Q: Which surface does this minibinder cover on its target, a bacterial HicA family toxin from a type II toxin-antitoxin system?

Target: MGRLAGYSYREIIKKLRKPGFEFDRSAKGSHEIWWNPKTRKRTTVPNHPGDIPEGTLKEILNQAGIKEFVRLFRKHCIAGLSQT

Starting binder: SPAAERRYIRAIIRLARRMADIIEEIVIKKYLGEKPDEKDEEEFLKLYNKAKNITDFGKSTGVFTKSKAEKIANILDMMYNMAQ

Backbone model:
Amino acid sequence: MGRLAGYSYREIIKKLRKPGFEFDRSAKGSHEIWWNPKTRKRTTVPNHPGDIPEGTLKEILNQAGIKEFVRLFRKHCIAGLSQT
Amino acid sequence: SPAAERRYIRAIIRLARRMADIIEEIVIKKYLGEKPDEKDEEEFLKLYNKAKNITDFGKSTGVFTKSKAEKIANILDMMYNMAQ
């Protein structure tokens, strides 16, 4: 059981600020758009009480750049194996 | 034989795809500053060892040339290093 539960809004924005994400604007409901001017990535973060659900946390981090990194790494490895 | 080579490569690619799925979970954990789940690390190592064994057996039996086996091993080791 992969436990990504237990992170609040404040904890997640703290982790996003480290690589350079900044608050951009409010969206519908309690959602906020955060963006990184260096990488031009954006992610949507819910700002409400309680822990962020695991699926939502994964999506926040993936949109922040993890999804692209993993996709490129996977593509590189599989293409290399296919060409040997 | 060319048929044996294709069969070995397909098996290695199938294992590598499963390894890449686990790498996604590991990278998320690292981004959060957490240790990867022990279950994910154990499964990754099992898949890695399987792929290395197929590679080594293909080399020792002549299914793979030395150069091809080395290229395959390098890609598998790159995935191993990503999972550390």

A: It covers a mostly helical, hydrophobic face running from target Tyr7 and Leu61 through Ile66 and Phe73 to Leu81, bordered by the basic Arg3, Lys58 and Arg74. The binder's first and third helices supply most of the contacts. Every structure and binding outcome here comes from computation, not experiment.

Q: The first mutant combines D21E, K29N and K71V. Binder Asp21 forms a salt bridge with target Arg74, Lys29 meets target Leu4 and hydrogen-bonds to the Arg3 backbone, and Lys71 grazes target Thr84. What happens?

A: Predicted binding is weaker, so the starting design stays. Val71 rests against target Thr84, but Glu21 and Asn29 find no lasting partners. The lost polar links may outweigh that gain.

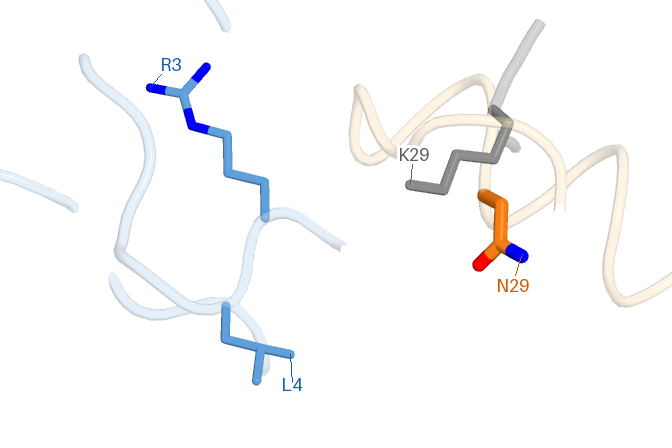
K29N beside target Arg3 and Leu4, with the old side chain gray, the new one orange and target residues blue. Each close-up shows one of several predicted models, with close polar atoms joined by dashes; only those that persist from model to model count as bonds in the text.

Q: What about A20L? Binder Ala20, in the first helix, touches only target Arg74.

A: Predicted affinity increases, making this the best design so far. Leu20 reaches target Phe73, Arg74, Cys77 and Ile78, probably filling hydrophobic space that alanine's methyl group leaves empty.

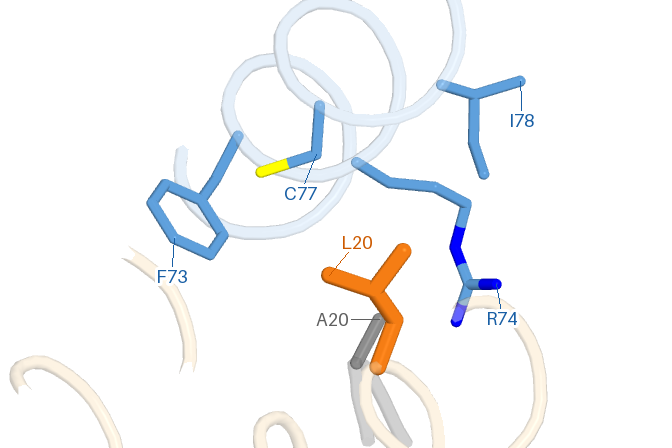
A20L with target Phe73, Arg74, Cys77 and Ile78.

Q: Building on Leu20, what do V27I, L32W and M78F do? Binder Val27 touches target Ile66, and Met78 target His76. Leu32 sits among target Leu4, Tyr7, Lys15, Leu57 and Leu61.

A: They are predicted to diminish binding sharply and are dropped. Ile27 shifts to target Phe69 and Val70, and Phe78 adds target Phe73, but Trp32 keeps only target Lys15 and Leu61. The indole may be too bulky for leucine's niche, though the three effects cannot be separated.

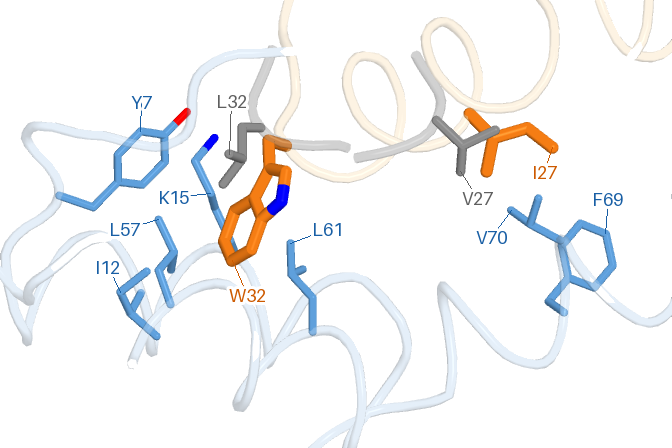
L32W and V27I with target Tyr7, Lys15, Leu57, Leu61, Phe69 and Val70.

Q: How do E34I, D37E and K71E fare? In a binder loop, Glu34 hydrogen-bonds to target Tyr7 and the Ala5 backbone, while Asp37 brushes target Arg3. Lys71 has no regular partner.

A: The combination is computed to be strongly unfavorable. Ile34 still touches target Tyr7, but its side chain cannot hydrogen-bond, a plausible cost. Neither new glutamate engages the target.

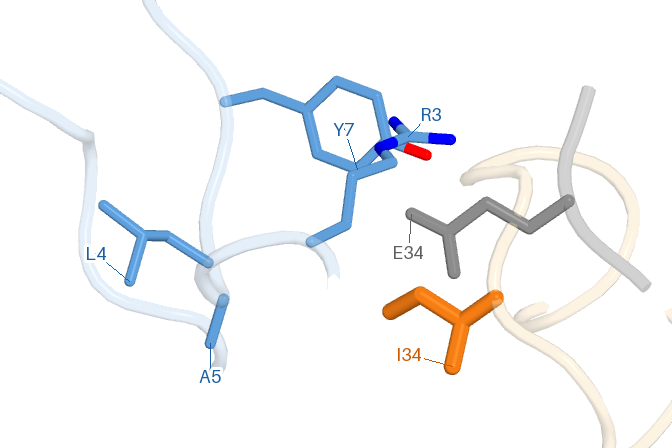
E34I near target Ala5 and Tyr7.

Q: Take R17N, I28E and K29M, all in the first helix. Binder Arg17 lies against target Ile78, Ile28 against target Ile66, and Lys29 against target Leu4.

A: Predicted binding is stronger, and all three are carried forward. Asn17 hydrogen-bonds to target Arg74, and Met29 leans on target Arg3. Glu28 touches target Leu61 and Ile66 while forming a salt bridge with Lys58, which binder Glu24 now also reaches. Shedding two positive charges and adding a negative one likely suits this basic surface, though no single substitution can take the credit.

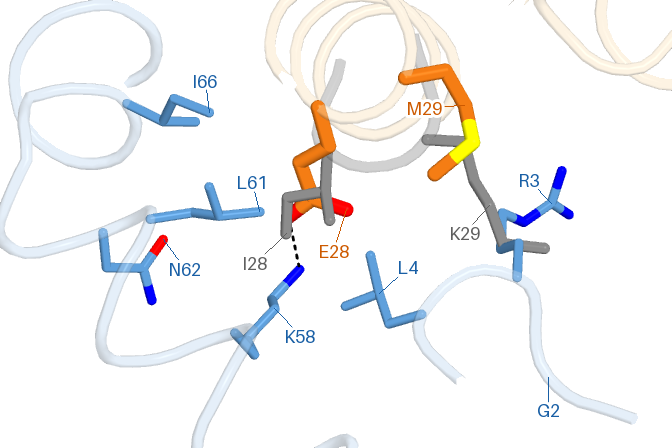
I28E and K29M with target Arg3, Leu4, Lys58, Leu61 and Ile66.

Q: What of E25K with D37E? Binder Glu25 and Asp37 both form salt bridges with target Arg3 at this point.

A: The pair is predicted to boost binding and joins the best design so far. Lys25 lies against target Arg3 despite their like charges, and Glu37 only skims it. Binder Asp40 also loses its bridge to that arginine, while Glu28 gains one. The new pairing may help, but the contacts do not readily explain the gain.

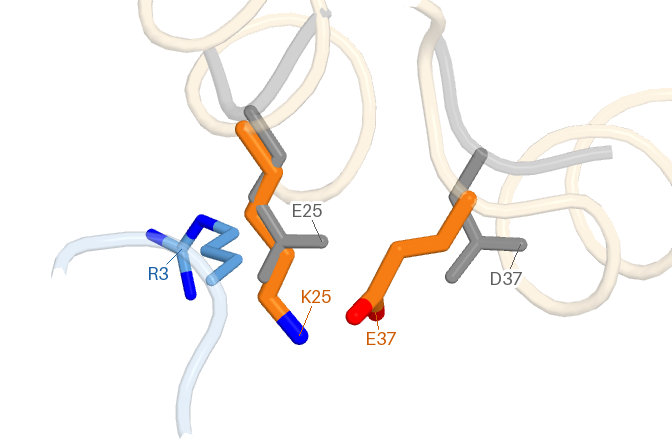
E25K and D37E around target Arg3.

Q: Consider L20I, E28Q and I72L. Binder Leu20 fills the site around target Phe73 and Ile78, Glu28 bridges target Arg3 and Lys58, and Ile72 touches target Leu81 and Thr84.

A: Predicted affinity decreases, and none is kept. Ile20 loses target Cys77 and Ile78, and Leu72 loses target Thr84. Neutral Gln28 gains target Leu4 and a hydrogen bond to Asn62 but gives up both salt bridges. Altered branching and lost charge could each contribute.

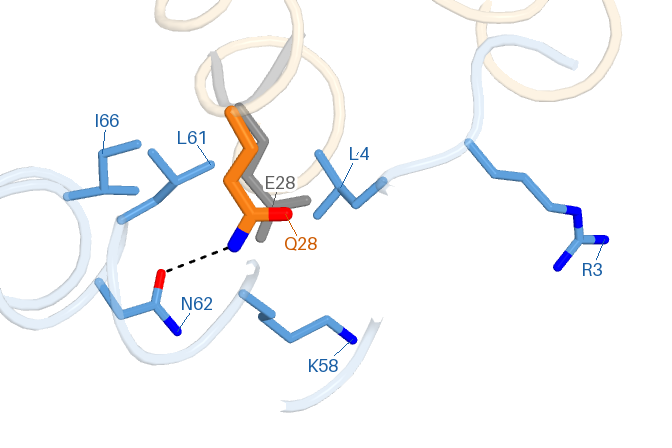
E28Q with target Arg3, Leu4, Lys58 and Asn62.

Q: And A16N, V27E and L32I? Binder Ala16 just reaches target Ile78 and Leu81, and Val27 meets target Ile66 and Phe69. Leu32 contacts target Tyr7, Leu57 and Leu61, with a backbone hydrogen bond to Lys15.

A: Predicted binding is far weaker. The binder cannot be placed reliably, so its new contacts are unknown. Putting polar groups against hydrophobic patches may be costly, as may reshaping residue 32.

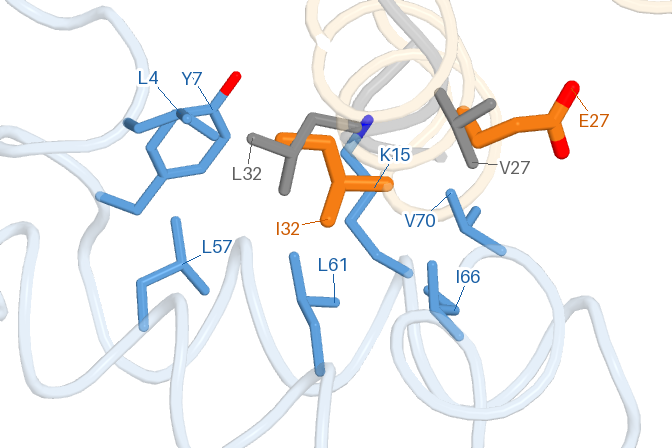
L32I and V27E near target Tyr7, Leu57, Leu61 and Ile66.

Q: Another mutant carries L20Y, Y31F and K68R. Binder Leu20 touches target Phe73, Arg74, Cys77 and Ile78; Tyr31 touches target Leu16, Pro19, Leu61 and Ile66; Lys68 touches target Thr84.

A: This set is computed to be unfavorable. Phe31 keeps those neighbors and adds target Lys15, while Arg68 hydrogen-bonds to the backbone of target Leu81 and Gln83. However, Tyr20 loses target Ile78, and binder Met78 and Met79 lose contacts. The larger ring at 20 may displace the third helix.

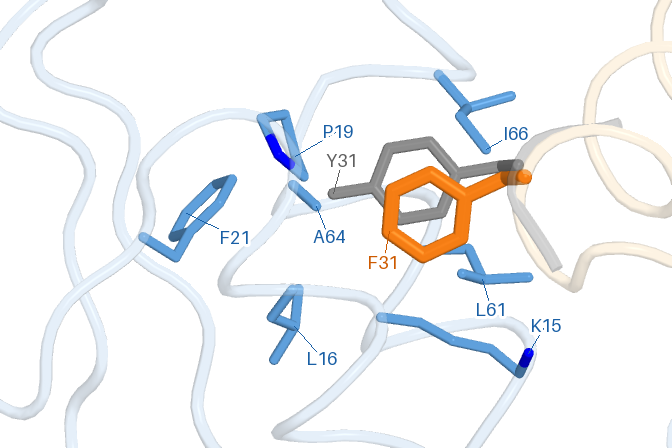
Y31F with target Lys15, Leu16, Pro19, Leu61 and Ile66.

Q: Suppose L20Y comes with L32V and I72V. Binder Leu20 sits by target Phe73 and Ile78, Leu32 by target Tyr7, Leu57 and Leu61, and Ile72 by target Leu81 and Thr84.

A: Predicted affinity decreases greatly, and no trustworthy bound arrangement emerges. Enlarging one hydrophobic side chain while shortening two others may spoil the fit, but there are no contacts to confirm this.

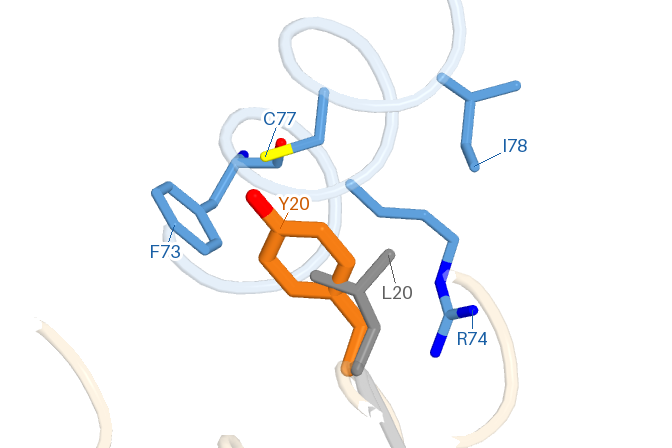
L20Y, overlaid on the earlier design's pose, with target Phe73, Arg74, Cys77 and Ile78.

Q: What does E37D do alone? Binder Glu37 makes only glancing contact with target Arg3.

A: Predicted binding is essentially unchanged, and Glu37 stays. Asp37 has no persistent partner. Since this reverses D37E at little cost, E25K probably accounts for that pair's earlier gain.

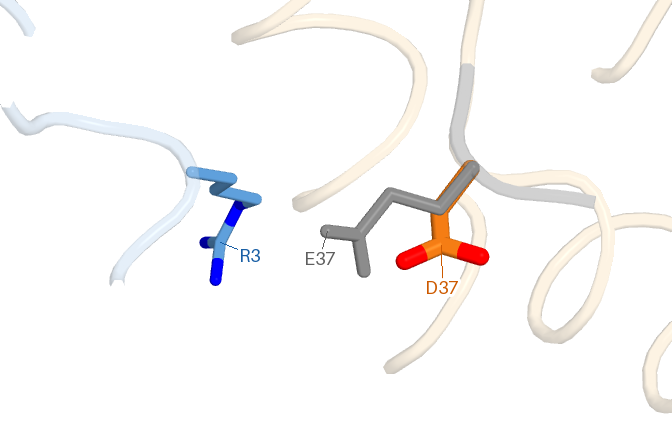
E37D near target Arg3.

Q: How about E24D and I75M? Binder Glu24 bridges to target Lys58 and touches Val70. In the third helix, Ile75 lies against target Cys77, Gly80 and Leu81.

A: They are predicted to diminish binding substantially. Met75 keeps the same neighbors, but Asp24 pairs with target Arg74 instead of Lys58. Binder Glu28 also trades its bridges to target Arg3 and Lys58 for one to Lys67. The shorter acid may unsettle this charge network, although a cost from methionine cannot be excluded.

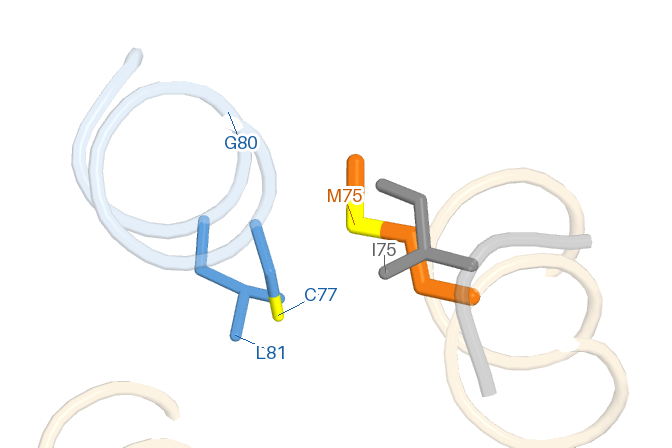
I75M with target Cys77, Gly80 and Leu81.

Q: What follows from M29H and L32V? Binder Met29 rests on target Arg3, and Leu32 on target Tyr7, Leu57 and Leu61.

A: Predicted binding is much weaker. His29 makes no sustained contact, Val32 loses target Tyr7 while gaining side-chain contact with Lys15, and binder Glu24 swaps target Lys58 for Lys67. Tryptophan, isoleucine and valine at 32 all appear in mutants with large predicted losses. That suggests leucine's shape matters, though none is tried alone.

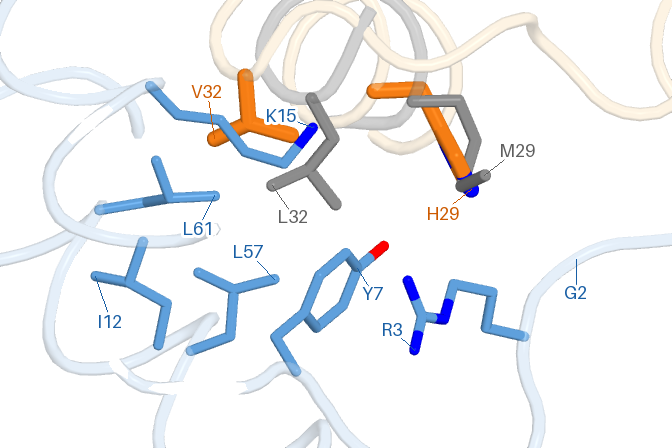
L32V and M29H with target Arg3, Tyr7, Lys15, Leu57 and Leu61.

Q: And E28M by itself? Binder Glu28 touches target Leu61 and Ile66 besides bridging Arg3 and Lys58.

A: The substitution is computed to be unfavorable. Met28 contacts target Leu4, Lys58, Leu61 and Ile66, but both bridges disappear, as does binder Glu24's link to target Lys58. Extra hydrophobic contact apparently cannot replace the charge, which also fits the Gln28 mutant.

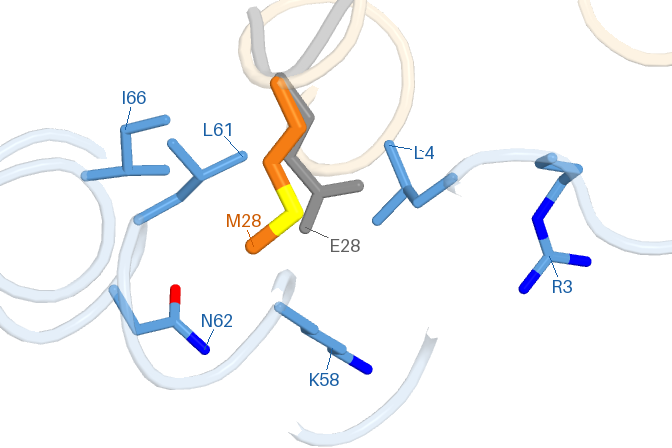
E28M with target Arg3, Leu4, Lys58, Leu61 and Ile66.

Q: What about I12M, where binder Ile12 sits against target Leu81?

A: Predicted affinity holds about level, so Ile12 remains. Met12 only brushes target Leu81, suggesting that this outlying contact tolerates some looseness.

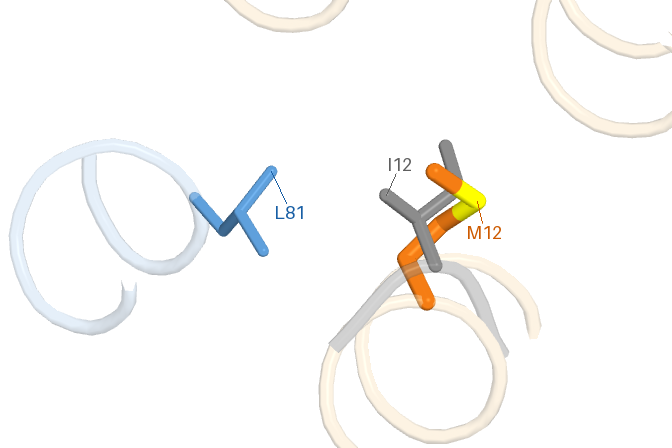
I12M beside target Leu81.

Q: How does E28I fare with M79I? Binder Glu28 pairs with target Arg3 and Lys58, and Met79 touches target Phe73 and Cys77.

A: Predicted affinity decreases markedly. Ile79 keeps both neighbors. Ile28 touches target Lys58 and Ile66 without any salt bridge, and binder Glu24 again loses its bridge to target Lys58. Removing the acid probably contributes, while the branched Ile79 may add a cost that the contacts do not reveal.

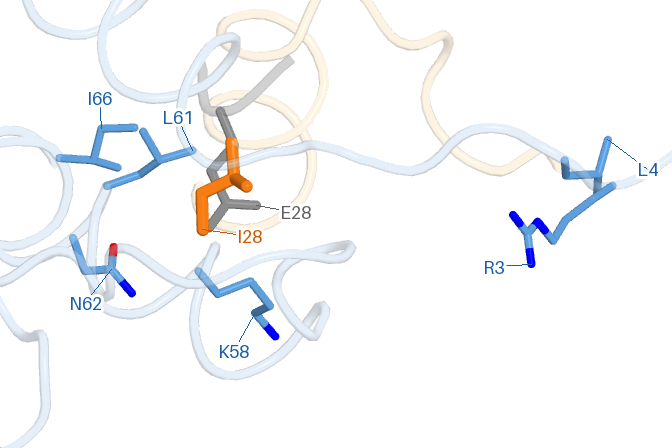
E28I with target Arg3, Lys58, Leu61 and Ile66.

Q: What does Y31E do? Binder Tyr31, near the end of the first helix, nestles among target Leu16, Pro19, Leu61 and Ile66.

A: It is predicted to diminish binding severely. Glu31 retains only target Ile66 from that group and makes a backbone hydrogen bond to Lys15, while binder Glu24 shifts from target Lys58 to Lys67. This hydrophobic hollow likely needs a ring, since phenylalanine preserves the contacts that glutamate loses.

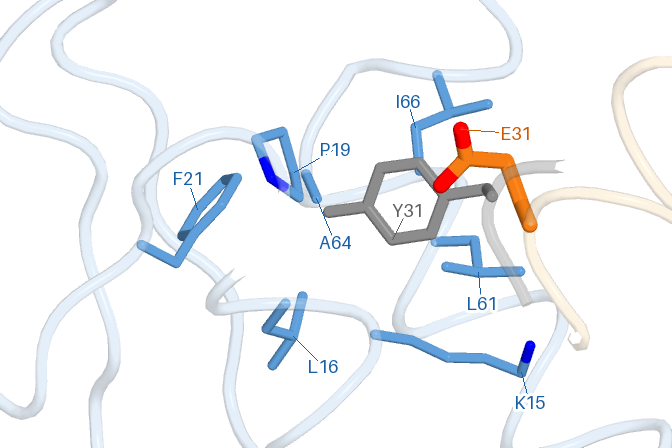
Y31E with target Lys15, Leu16, Pro19, Leu61 and Ile66.

Q: Which design comes out best overall?

A: The one carrying R17N, A20L, E25K, I28E, K29M and D37E. Its interface is modelled with confidence, and its predicted binding is far stronger than the starting design's.

Final binder: SPAAERRYIRAIIRLANRMLDIIEKIVEMKYLGEKPEEKDEEEFLKLYNKAKNITDFGKSTGVFTKSKAEKIANILDMMYNMAQ

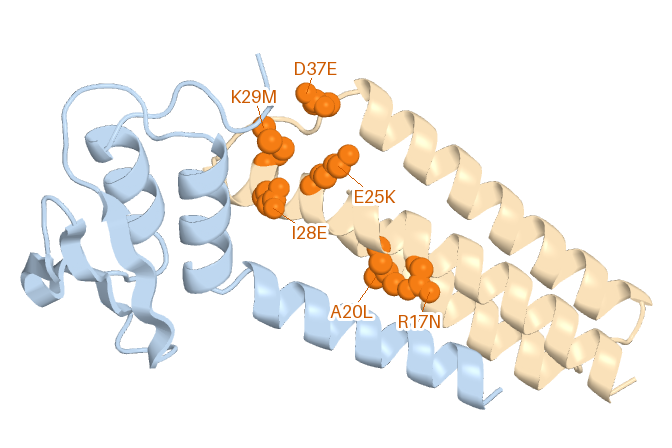
The final complex, with the target pale blue, the binder pale orange and side chains that differ from the start as orange spheres.

Q: What does this target want from a binder?

A: The predictions favor well-fitted hydrophobic side chains with acids at the basic rim. Single substitutions give the clearest evidence: binder Leu20 for the site formed by target Phe73, Arg74, Cys77 and Ile78; the ring of Tyr31 against target Leu16, Pro19, Leu61 and Ile66; and Glu28 between target Arg3 and Lys58.

Combined mutants suggest keeping binder Leu32 by target Tyr7 and Leu57, Glu24 by target Lys58, Asp21 by target Arg74, Glu34 by target Tyr7, and a nonpolar residue at 27. Binder Ile72, Ile75, Met78, Met79 and Met82 cover the stretch from target Phe69 to Thr84, while binder positions 12 and 37 tolerate the conservative changes tried.

The predictions argue against a charge at binder position 31, a neutral residue at 28 and, less certainly, shortening Glu24 or reshaping either Leu20 or Leu32. On this surface, acids appear to help where they reach a basic partner and to hurt where they displace hydrophobic packing without finding one.